The challenge of this site on Microscilla small ribosomal subunit protein bS6 is to cover two different surfaces with one antibody Fv. A β-sheet face exposes aliphatic and aromatic side chains with glutamates nearby, while an adjoining loop presents a tyrosine, several lysines and backbone groups available for hydrogen bonding.

Target sequence: MHLNNYETVFILTPVLSDEQIKDTVEKFQKILADNGAEIVHVDHWGMKKLAYPIKKKTSGVYTVVEFKAPSTIVKALETEYRRDERVMRHICIVLDKHAVAYNEKKRRKLSDKKVDEAATTEEK

Starting design: VH: EVQLVESGGGLVQPGGSLRLSCAASGFTFDDYVIHWVRQAPGKGLEWVASIYPGEGDTYYADSVKGRFTISADTSKNTAYLQMNSLRAEDTAVYYCARDDPSSSYGGFDYWGQGTLVTVSS VL: DIQMTQSPSSLSASVGDRVTITCRASQSILMFLAWYQQKPGKAPKLLIYSASRLQSGVPSRFSGSRSGTDFTLTISSLQPEDFATYYCQQFFNGQLTFGQGTKVEIK

A model of the two together, with the target as the first chain:
């Protein structure tokens, strides 16, 4: 079975507790795993402003997940997103090899920056 | 069939006012965000304002904030753009478009044909 | 504000050529990007949404991809009807910014 590389973003309502956010993220990780996905990385972007208000909310909690899966994953995942009222918006896209390489380089650079910041007391 | 039809464009002097209408049909009006996008002659596209009629949320480009007001009448499936204190740089074709805020879709999937607003002395 | 920089501003190509148009965001917008085609005197038409997903009714010769903040629209084999101006637009936050456009001319 051919596995594709995907990236998905889901945006949760800002009125959730930290535990509710954790539980929701874990739910979607389980949905991915149950549908044959290998999770590569989960990036918790946290609270961000929305492009425009959705259901009177101006912010949402962003989570980005990179994974490998059969192509059947997209319909399954998007069905579960639509069923969950905590999910305000979602997107899932196919990554090519260059996008995968870019994401790996970015994760490596971020790790290097954390080491540099510990050594030099840098302001952000 | 999804349709958006703009009307109300015309010639107006600087400092004047004009009200545009966007009549929608073929979809559940309250479920979509309606956008106004303008295009000055020979220029690119510029987003102007948005309304989510089912929730009443509005949003404006910085270039028009305080001068333009977007509104909607859900009983008529119509969005409006009230344009006040018009300037020459507001001269453009004004399009309305729709956007599904609740799905994996990003982008304005249906557009009207536009209405021309000319601001000139 | 998020700036969307398209390149090139214009290009000329022959029928059958592979055409690539690039749009760069000034900061991360994840995959919240769309591509539009606009023919003279007509409203824009959505081609690609969510950076890489083909809109219904759009020919499969059109495709979109993303690498970080760089987004690409590709026409695999240019047809005479593809003479148009192409715009990207971000939906990540704020001002729903369009790129400045790329005019594709057929030789």
């Amino acid at each position: 079975m051919h596995l594709n590389n995907y990236e998905t973003v889901f945006i949760l309502t800002p009125v959730l507790s930290d535990e509710q956010i954790k539980d929701t993220v874990e739910k979607f990780q389980k949905i991915l795993a149950d549908n044959g996905a290998e999770i590569v990385h989960v990036d918790h972007w946290g609270m961000k402003k929305l492009a425009y208000p959705i259901k009177k909310k101006t912010s949402g909690v962003y989570t980005v997940v990179e994974f490998k899966a059969p192509s059947t994953i997209v319909k399954a995942l998007e069905t579960e997103y639509r069923r969950d009222e905590r999910v305000m918006r979602h997107i899932c896209i196919v990554l090519d090899k260059h996008a995968v390489a870019y994401n790996e380089k970015k994760r490596r650079k971020l790790s290097d920056k954390k080491v540099d910041e510990a050594a030099t007391t840098e302001e952000k | 069939e999804v349709q958006l039809v703009e009307s109300g464009g015309g010639l107006v002097q600087p400092g004047g006012s004009l009200r545009l209408s966007c009549a929608a049909s073929g979809f559940t009006f309250d479920d979509y965000v309606i956008h106004w996008v303008r295009q000055a002659p020979g220029k690119g596209l510029e987003w102007v304002a948005s309304i989510y009629p089912g929730e009443g949320d509005t949003y404006y480009a910085d270039s028009v904030k305080g001068r333009f007001t977007i509104s909607a009448d859900t009983s008529k499936n119509t969005a409006y753009l009230q344009m006040n204190s018009l300037r020459a740089e507001d001269t453009a074709v004004y399009y309305c478009a729709r956007d599904d805020p609740s799905s994996s879709y990003g982008g304005f999937d249906y557009w009207g044909q536009g209405t021309l607003v000319t601001v000139s002395s | 504000d998020i700036q969307m920089t398209q390149s090139p501003s214009s290009l000329s190509a022959s029928v059958g050529d592979r055409v690539t148009i690039t749009c760069r965001a000034s900061q991360s917008i994840l995959m919240f990007l769309a591509w539009y085609q606009q023919k003279p005197g007509k409203a824009p038409k959505l081609l690609i949404y969510s950076a890489s997903r083909l809109q219904s009714g759009v020919p499969s010769r059109f495709s979109g991809s993303r690498s970080g903040t760089d987004f690409t629209l590709t026409i695999s084999s240019l047809q005479p009807e593809d003479f148009a101006t192409y715009y990207c637009q971000q939906f990540f936050n704020g001002q729903l910014t369009f790129g400045q456009g790329t005019k594709v001319e057929i030789k």

All structures here are models, and every binding outcome is a prediction computed from them, not a measurement. Heavy- and light-chain residues carry the prefixes H: and L:, and unprefixed residues belong to the target. Numbering is sequential along each chain and follows no antibody scheme. Each variant is made from, and compared with, the baseline, the best design up to that point.

## Variant 1

H:Ser104→Thr with L:Gly94→Val is predicted to be neutral. In CDR-H3, threonine keeps a hydroxyl and lies against His90 as serine does. In CDR-L3, glycine only grazes Leu50 and Ala51, and valine grazes Ala51 alone. The added carbon finds no new partner, and the baseline stands.

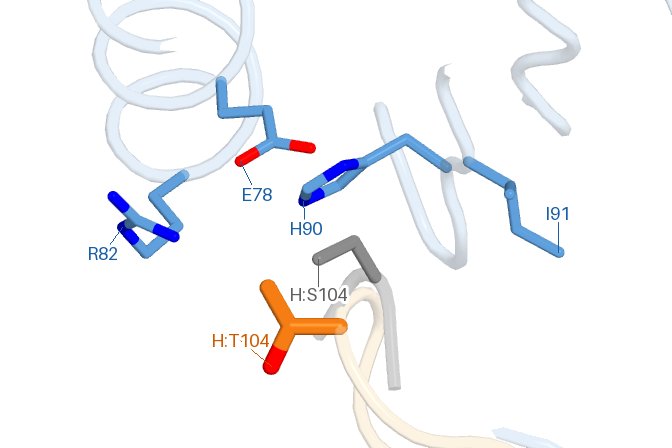
H:Ser104→Thr near Glu78, Arg82, His90 and Ile91, with the old side chain gray, the new one orange and target residues blue. Each close-up shows one of several predicted models, with close polar atoms joined by dashes; some don't hold up in repeat predictions, and the text doesn't count them.

## Variant 2

With H:Glu55→Pro and L:Met31→Val, predicted affinity holds steady. Proline in CDR-H2 loses packing against Lys56 but keeps the Lys55 contact and the backbone hydrogen bond to Lys56, while H:Asp57 gains a hydrogen bond to the Lys55 backbone. In CDR-L1, valine retains methionine's contacts with Ile91 and Ile93 but no longer reaches Glu7 or Val9. A shorter nonpolar group may suffice here, although the two changes could offset each other. Neither is kept.

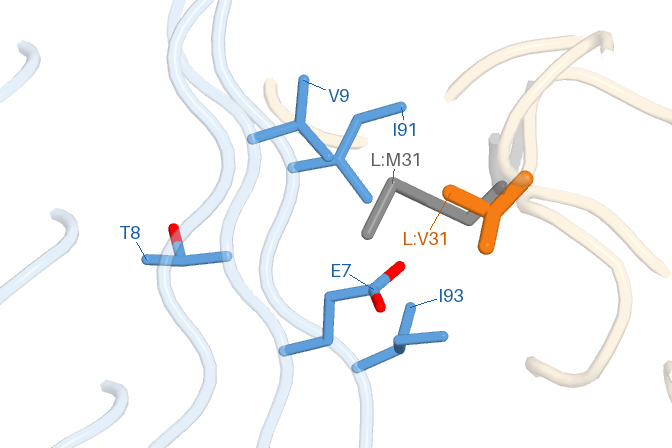
L:Met31→Val with Glu7, Val9, Ile91 and Ile93.

## Variant 3

Combining L:Phe32→Gln and L:Asn93→Phe makes predicted affinity fall sharply. In the baseline, L:Phe32 lightly touches Val9, Ile11, Tyr62, Arg89 and Ile91, and L:Asn93 skirts Lys49, Leu50 and Ala51. The variant cannot be placed reliably on the target, so its contacts are unknown. Either a polar amide over a mostly nonpolar patch or a bulky ring beside the loop could be responsible.

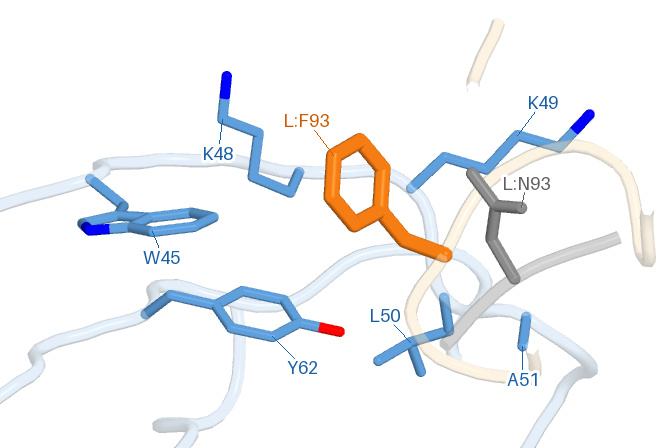
L:Asn93→Phe with Trp45, Lys49, Leu50, Ala51 and Tyr62.

## Variant 4

H:Val33→Leu leaves predicted affinity essentially unchanged. Both aliphatic side chains pack against Tyr52 from CDR-H1. The ring appears to accept either neighbor, and valine stays.

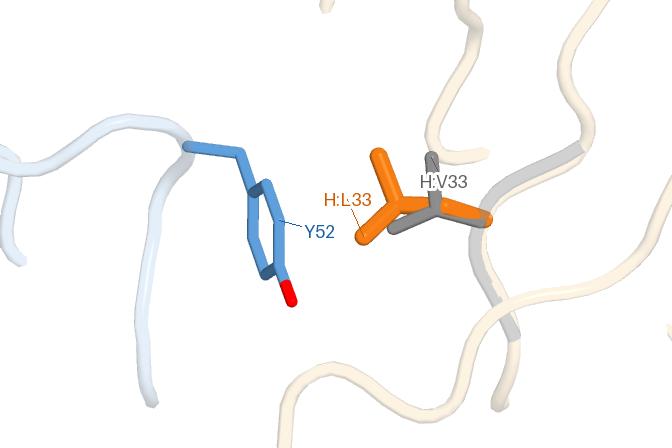
H:Val33→Leu beside Tyr52, with the old binder laid onto the new pose.

## Variant 5

On its own, L:Asn93→Phe is predicted to be strongly deleterious. Again no dependable pose emerges. This change is therefore enough to produce a drop like that of variant 3, leaving the effect of L:Phe32→Gln unknown. Asparagine's faint contact with Lys49, Leu50 and Ala51 need not mean free space: a ring may crowd the target loop or distort CDR-L3.

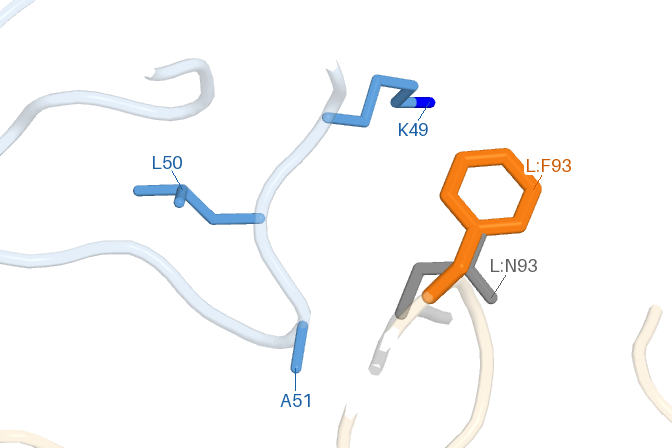
L:Asn93→Phe near Lys49, Leu50 and Ala51, with the variant laid onto the earlier design's pose.

## Variant 6

Predicted affinity decreases steeply with H:Glu55→Asn and L:Met31→Asn. The model gives no trustworthy arrangement of the complex. The changes remove a glutamate lying against Lys55 and Lys56 and a methionine covering Glu7, Val9, Ile91 and Ile93. Since variant 2 tolerates losing both, a plausible cause is the polar amide at L:31, which suits the isoleucines less than valine does. Neither change is tested alone, however.

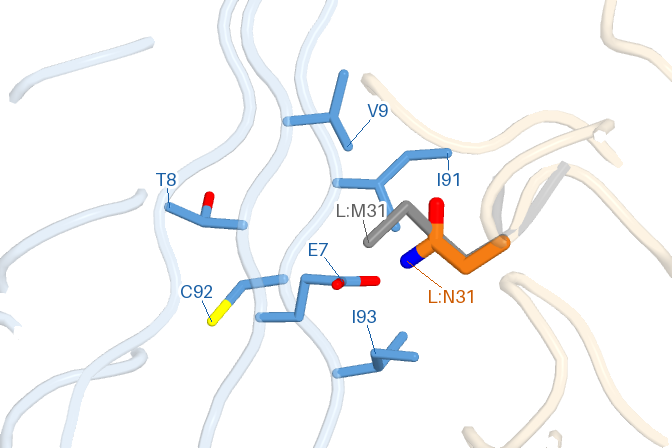
L:Met31→Asn near Glu7, Val9, Ile91 and Ile93, with the variant laid onto the earlier design's pose.

## Variant 7

H:Asp57→Asn is predicted to be neutral. Aspartate in CDR-H2 contacts Pro53 and Lys56 and hydrogen-bonds to the Lys56 backbone, whereas the uncharged amide keeps only Pro53. The contacts do not explain why this loss costs so little in the present baseline, which remains in place.

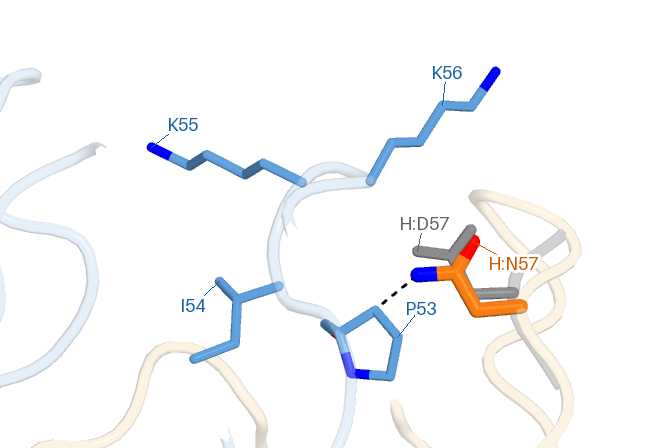
H:Asp57→Asn with Pro53, Ile54, Lys55 and Lys56.

## Variant 8

When H:Asp99→Tyr accompanies H:Ser104→Asp, predicted affinity falls. The resulting pose is too uncertain to interpret. In the baseline, H:Asp99 packs against and hydrogen-bonds to Tyr52, and H:Ser104 rests on His90. A large ring could disrupt the setting of Tyr52, or a new carboxylate could be repelled by nearby Glu78; the pair does not distinguish these possibilities.

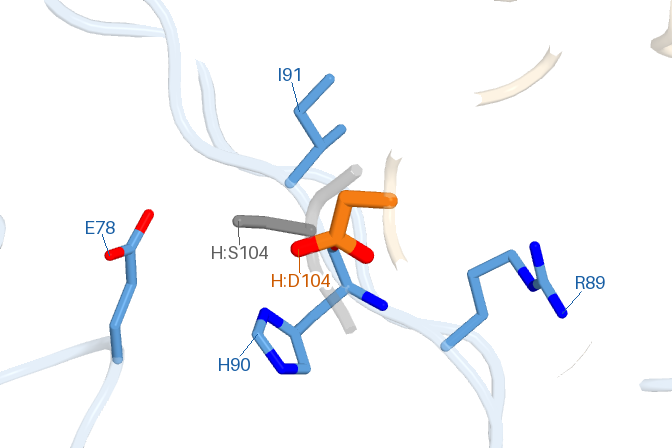
H:Ser104→Asp with Glu78, Arg89, His90 and Ile91.

## Variant 9

H:Tyr59→Val is predicted to be beneficial. Tyrosine in CDR-H2 packs against Ala51 and Tyr52, and valine against Tyr52 only. A lost contact does not itself explain the gain, but the smaller side chain may let the target loop settle more comfortably against the heavy chain. This variant becomes the baseline.

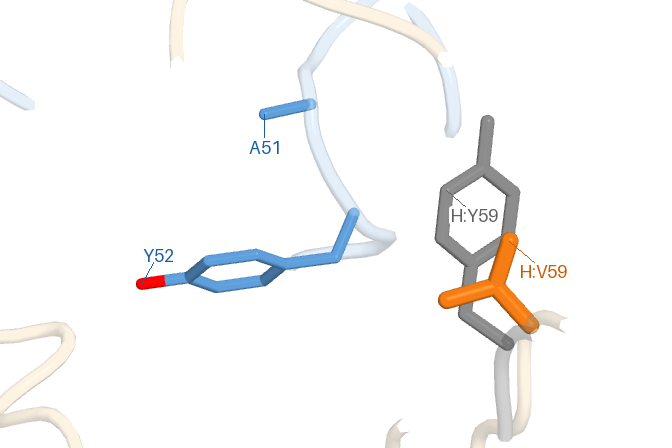
H:Tyr59→Val beside Ala51 and Tyr52.

## Variant 10

With L:Asn93→Glu and L:Leu96→Trp, predicted affinity decreases. Glutamate merely brushes Ala51 and forms no salt bridge with Lys49. Tryptophan reaches both Ala51 and Tyr52, where leucine in this baseline contacts only Ala51. Meanwhile, the heavy chain loses the packing of H:His35 on Tyr52, the backbone hydrogen bond from H:Glu55 to Lys56, and a salt bridge that the current baseline has between H:Asp57 and Lys56. Added bulk in CDR-L3 may displace the target loop, though neither change can be singled out.

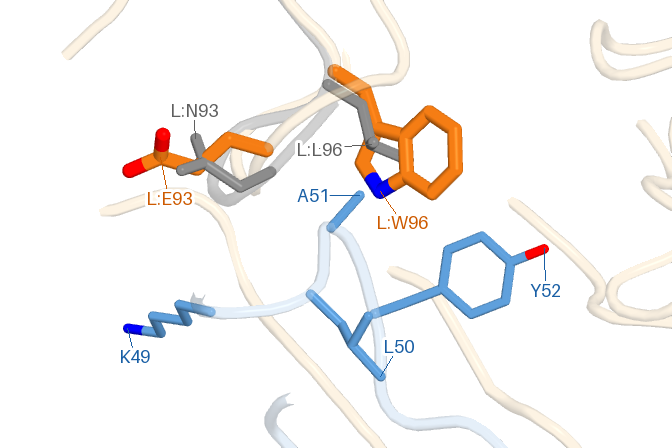
L:Leu96→Trp and L:Asn93→Glu with Lys49, Leu50, Ala51 and Tyr52.

## Variant 11

Predicted affinity rises with H:Glu55→Tyr and H:Ser103→Gln. Tyrosine gives up glutamate's hydrogen bond to the Lys55 backbone but keeps the packing on Lys55 and its own backbone hydrogen bond to Lys56. Glutamine in CDR-H3 skims Arg82 as well as His90, which serine also brushes. Elsewhere, H:Tyr52 gains contact with Ile54, while L:Ser28 leaves Trp45 and L:Leu30 leaves Tyr62. An aromatic face may suit the lysine's hydrocarbon stem, but the gain belongs to the pair, and both changes enter the baseline.

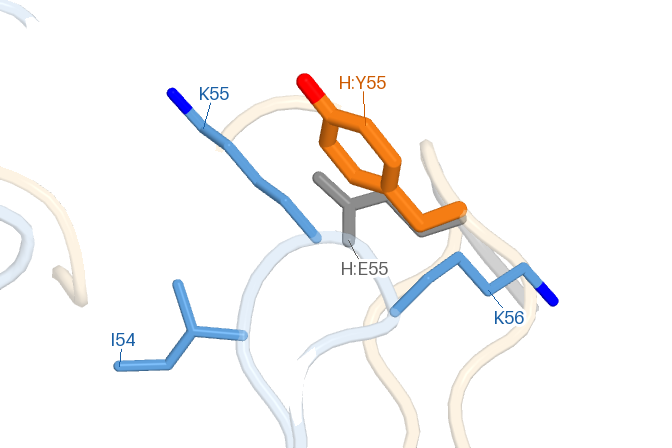
H:Glu55→Tyr with Ile54, Lys55 and Lys56.

## Variant 12

L:Asn93→Gly increases predicted affinity. Asparagine's marginal contacts with Lys49, Leu50 and Ala51 shrink to a light touch on Ala51. Glycine may relieve crowding or permit a more favorable CDR-L3 backbone shape, consistent with the declines in variants carrying phenylalanine or glutamate here. The change is carried forward.

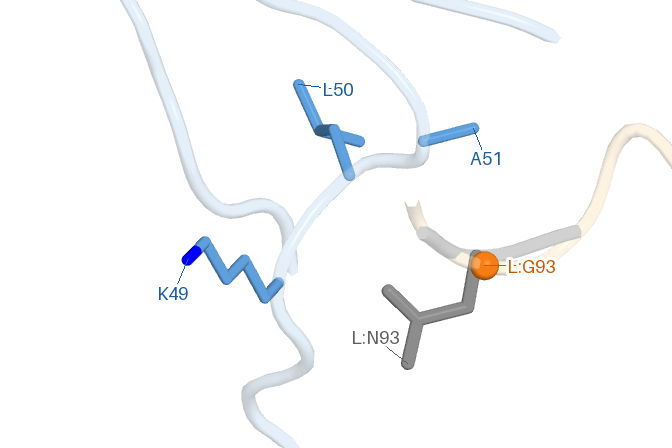
L:Asn93→Gly near Lys49, Leu50 and Ala51.

## Variant 13

Applied to the current baseline, H:Asp57→Asn is predicted to be strongly deleterious. Aspartate now packs on Pro53 and Lys56, hydrogen-bonds to the backbones of Lys55 and Lys56, and forms a salt bridge with Lys56. Asparagine retains only the Pro53 contact. Although L:Ser28 regains Trp45, H:Tyr55 loses its backbone hydrogen bond to Lys56, H:Val59 leaves Pro53, and L:Arg53 leaves Ile93. The contrast with variant 7 suggests that the carboxylate has become an anchor as its surroundings have changed. Aspartate stays.

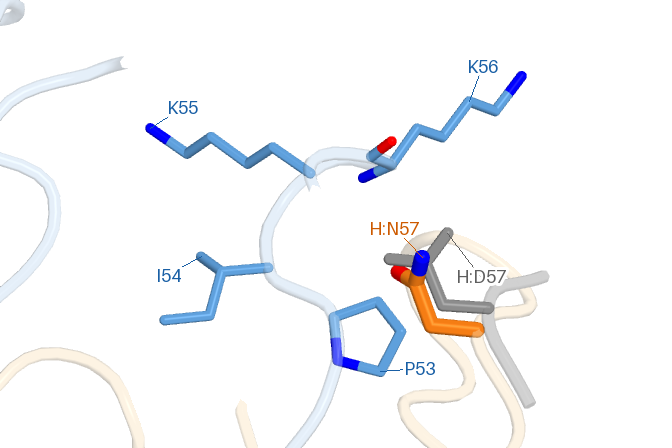
H:Asp57→Asn with Pro53, Ile54, Lys55 and Lys56.

## Variant 14

H:Gly56→Glu has no clear effect on predicted affinity. Like glycine, glutamate makes only glancing contact with Lys56, and no salt bridge forms. Proximity to a lysine appears insufficient without suitable geometry, and the change is not kept.

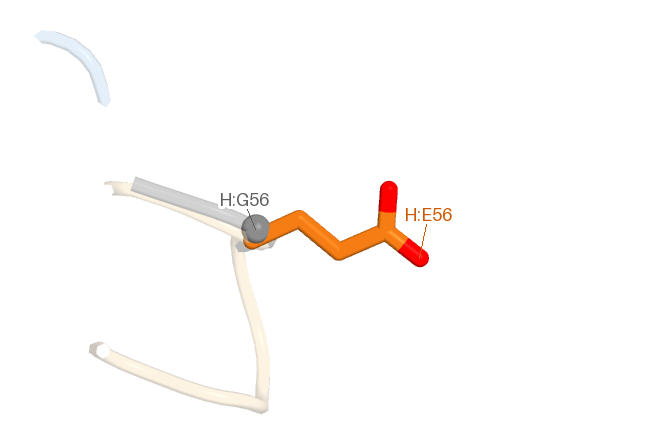
H:Gly56→Glu, with no target residue close enough to be drawn.

## The resulting design

The best design is variant 12, which carries H:Glu55→Tyr, H:Tyr59→Val, H:Ser103→Gln and L:Asn93→Gly. Its predicted affinity is far above that of the starting design, and its interface is modeled with confidence.

Final design: VH: EVQLVESGGGLVQPGGSLRLSCAASGFTFDDYVIHWVRQAPGKGLEWVASIYPGYGDTVYADSVKGRFTISADTSKNTAYLQMNSLRAEDTAVYYCARDDPSQSYGGFDYWGQGTLVTVSS VL: DIQMTQSPSSLSASVGDRVTITCRASQSILMFLAWYQQKPGKAPKLLIYSASRLQSGVPSRFSGSRSGTDFTLTISSLQPEDFATYYCQQFFGGQLTFGQGTKVEIK

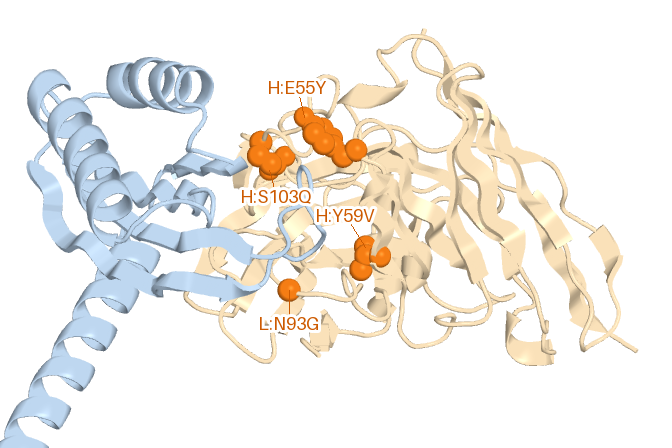
The whole final complex, with the target pale blue, the binder pale orange and side chains that differ from the start as orange spheres.

On the target loop, the predictions favor surrounding Tyr52 with H:Val33, H:His35, H:Pro101, L:Leu96 and a compact side chain at H:59, while H:Asp99 supplies a hydrogen bond. The lysine-bearing stretch is best served by a carboxylate at H:57 that engages both backbone and charge. H:Tyr52 and H:Tyr55 pack alongside, and H:55 need not be acidic.

On the sheet, the models favor nonpolar cover from L:Leu30, L:Met31, L:Phe32 and L:Phe92 across Val9, Ile11, Trp45, Tyr62, Val64, Ile91 and Ile93. L:Arg53 and framework residue L:Arg66 pair with Glu78 and Glu7, respectively, although neither is varied here. A small hydroxyl-bearing side chain at H:104 meets His90.

The predictions favor glycine at L:93 and argue against a bulky ring there or the loss of charge at H:57 once its salt bridge has formed. On the weaker evidence of paired changes, they also discourage a polar amide at L:31, large aromatics at H:99 or L:96, and aspartate at H:104.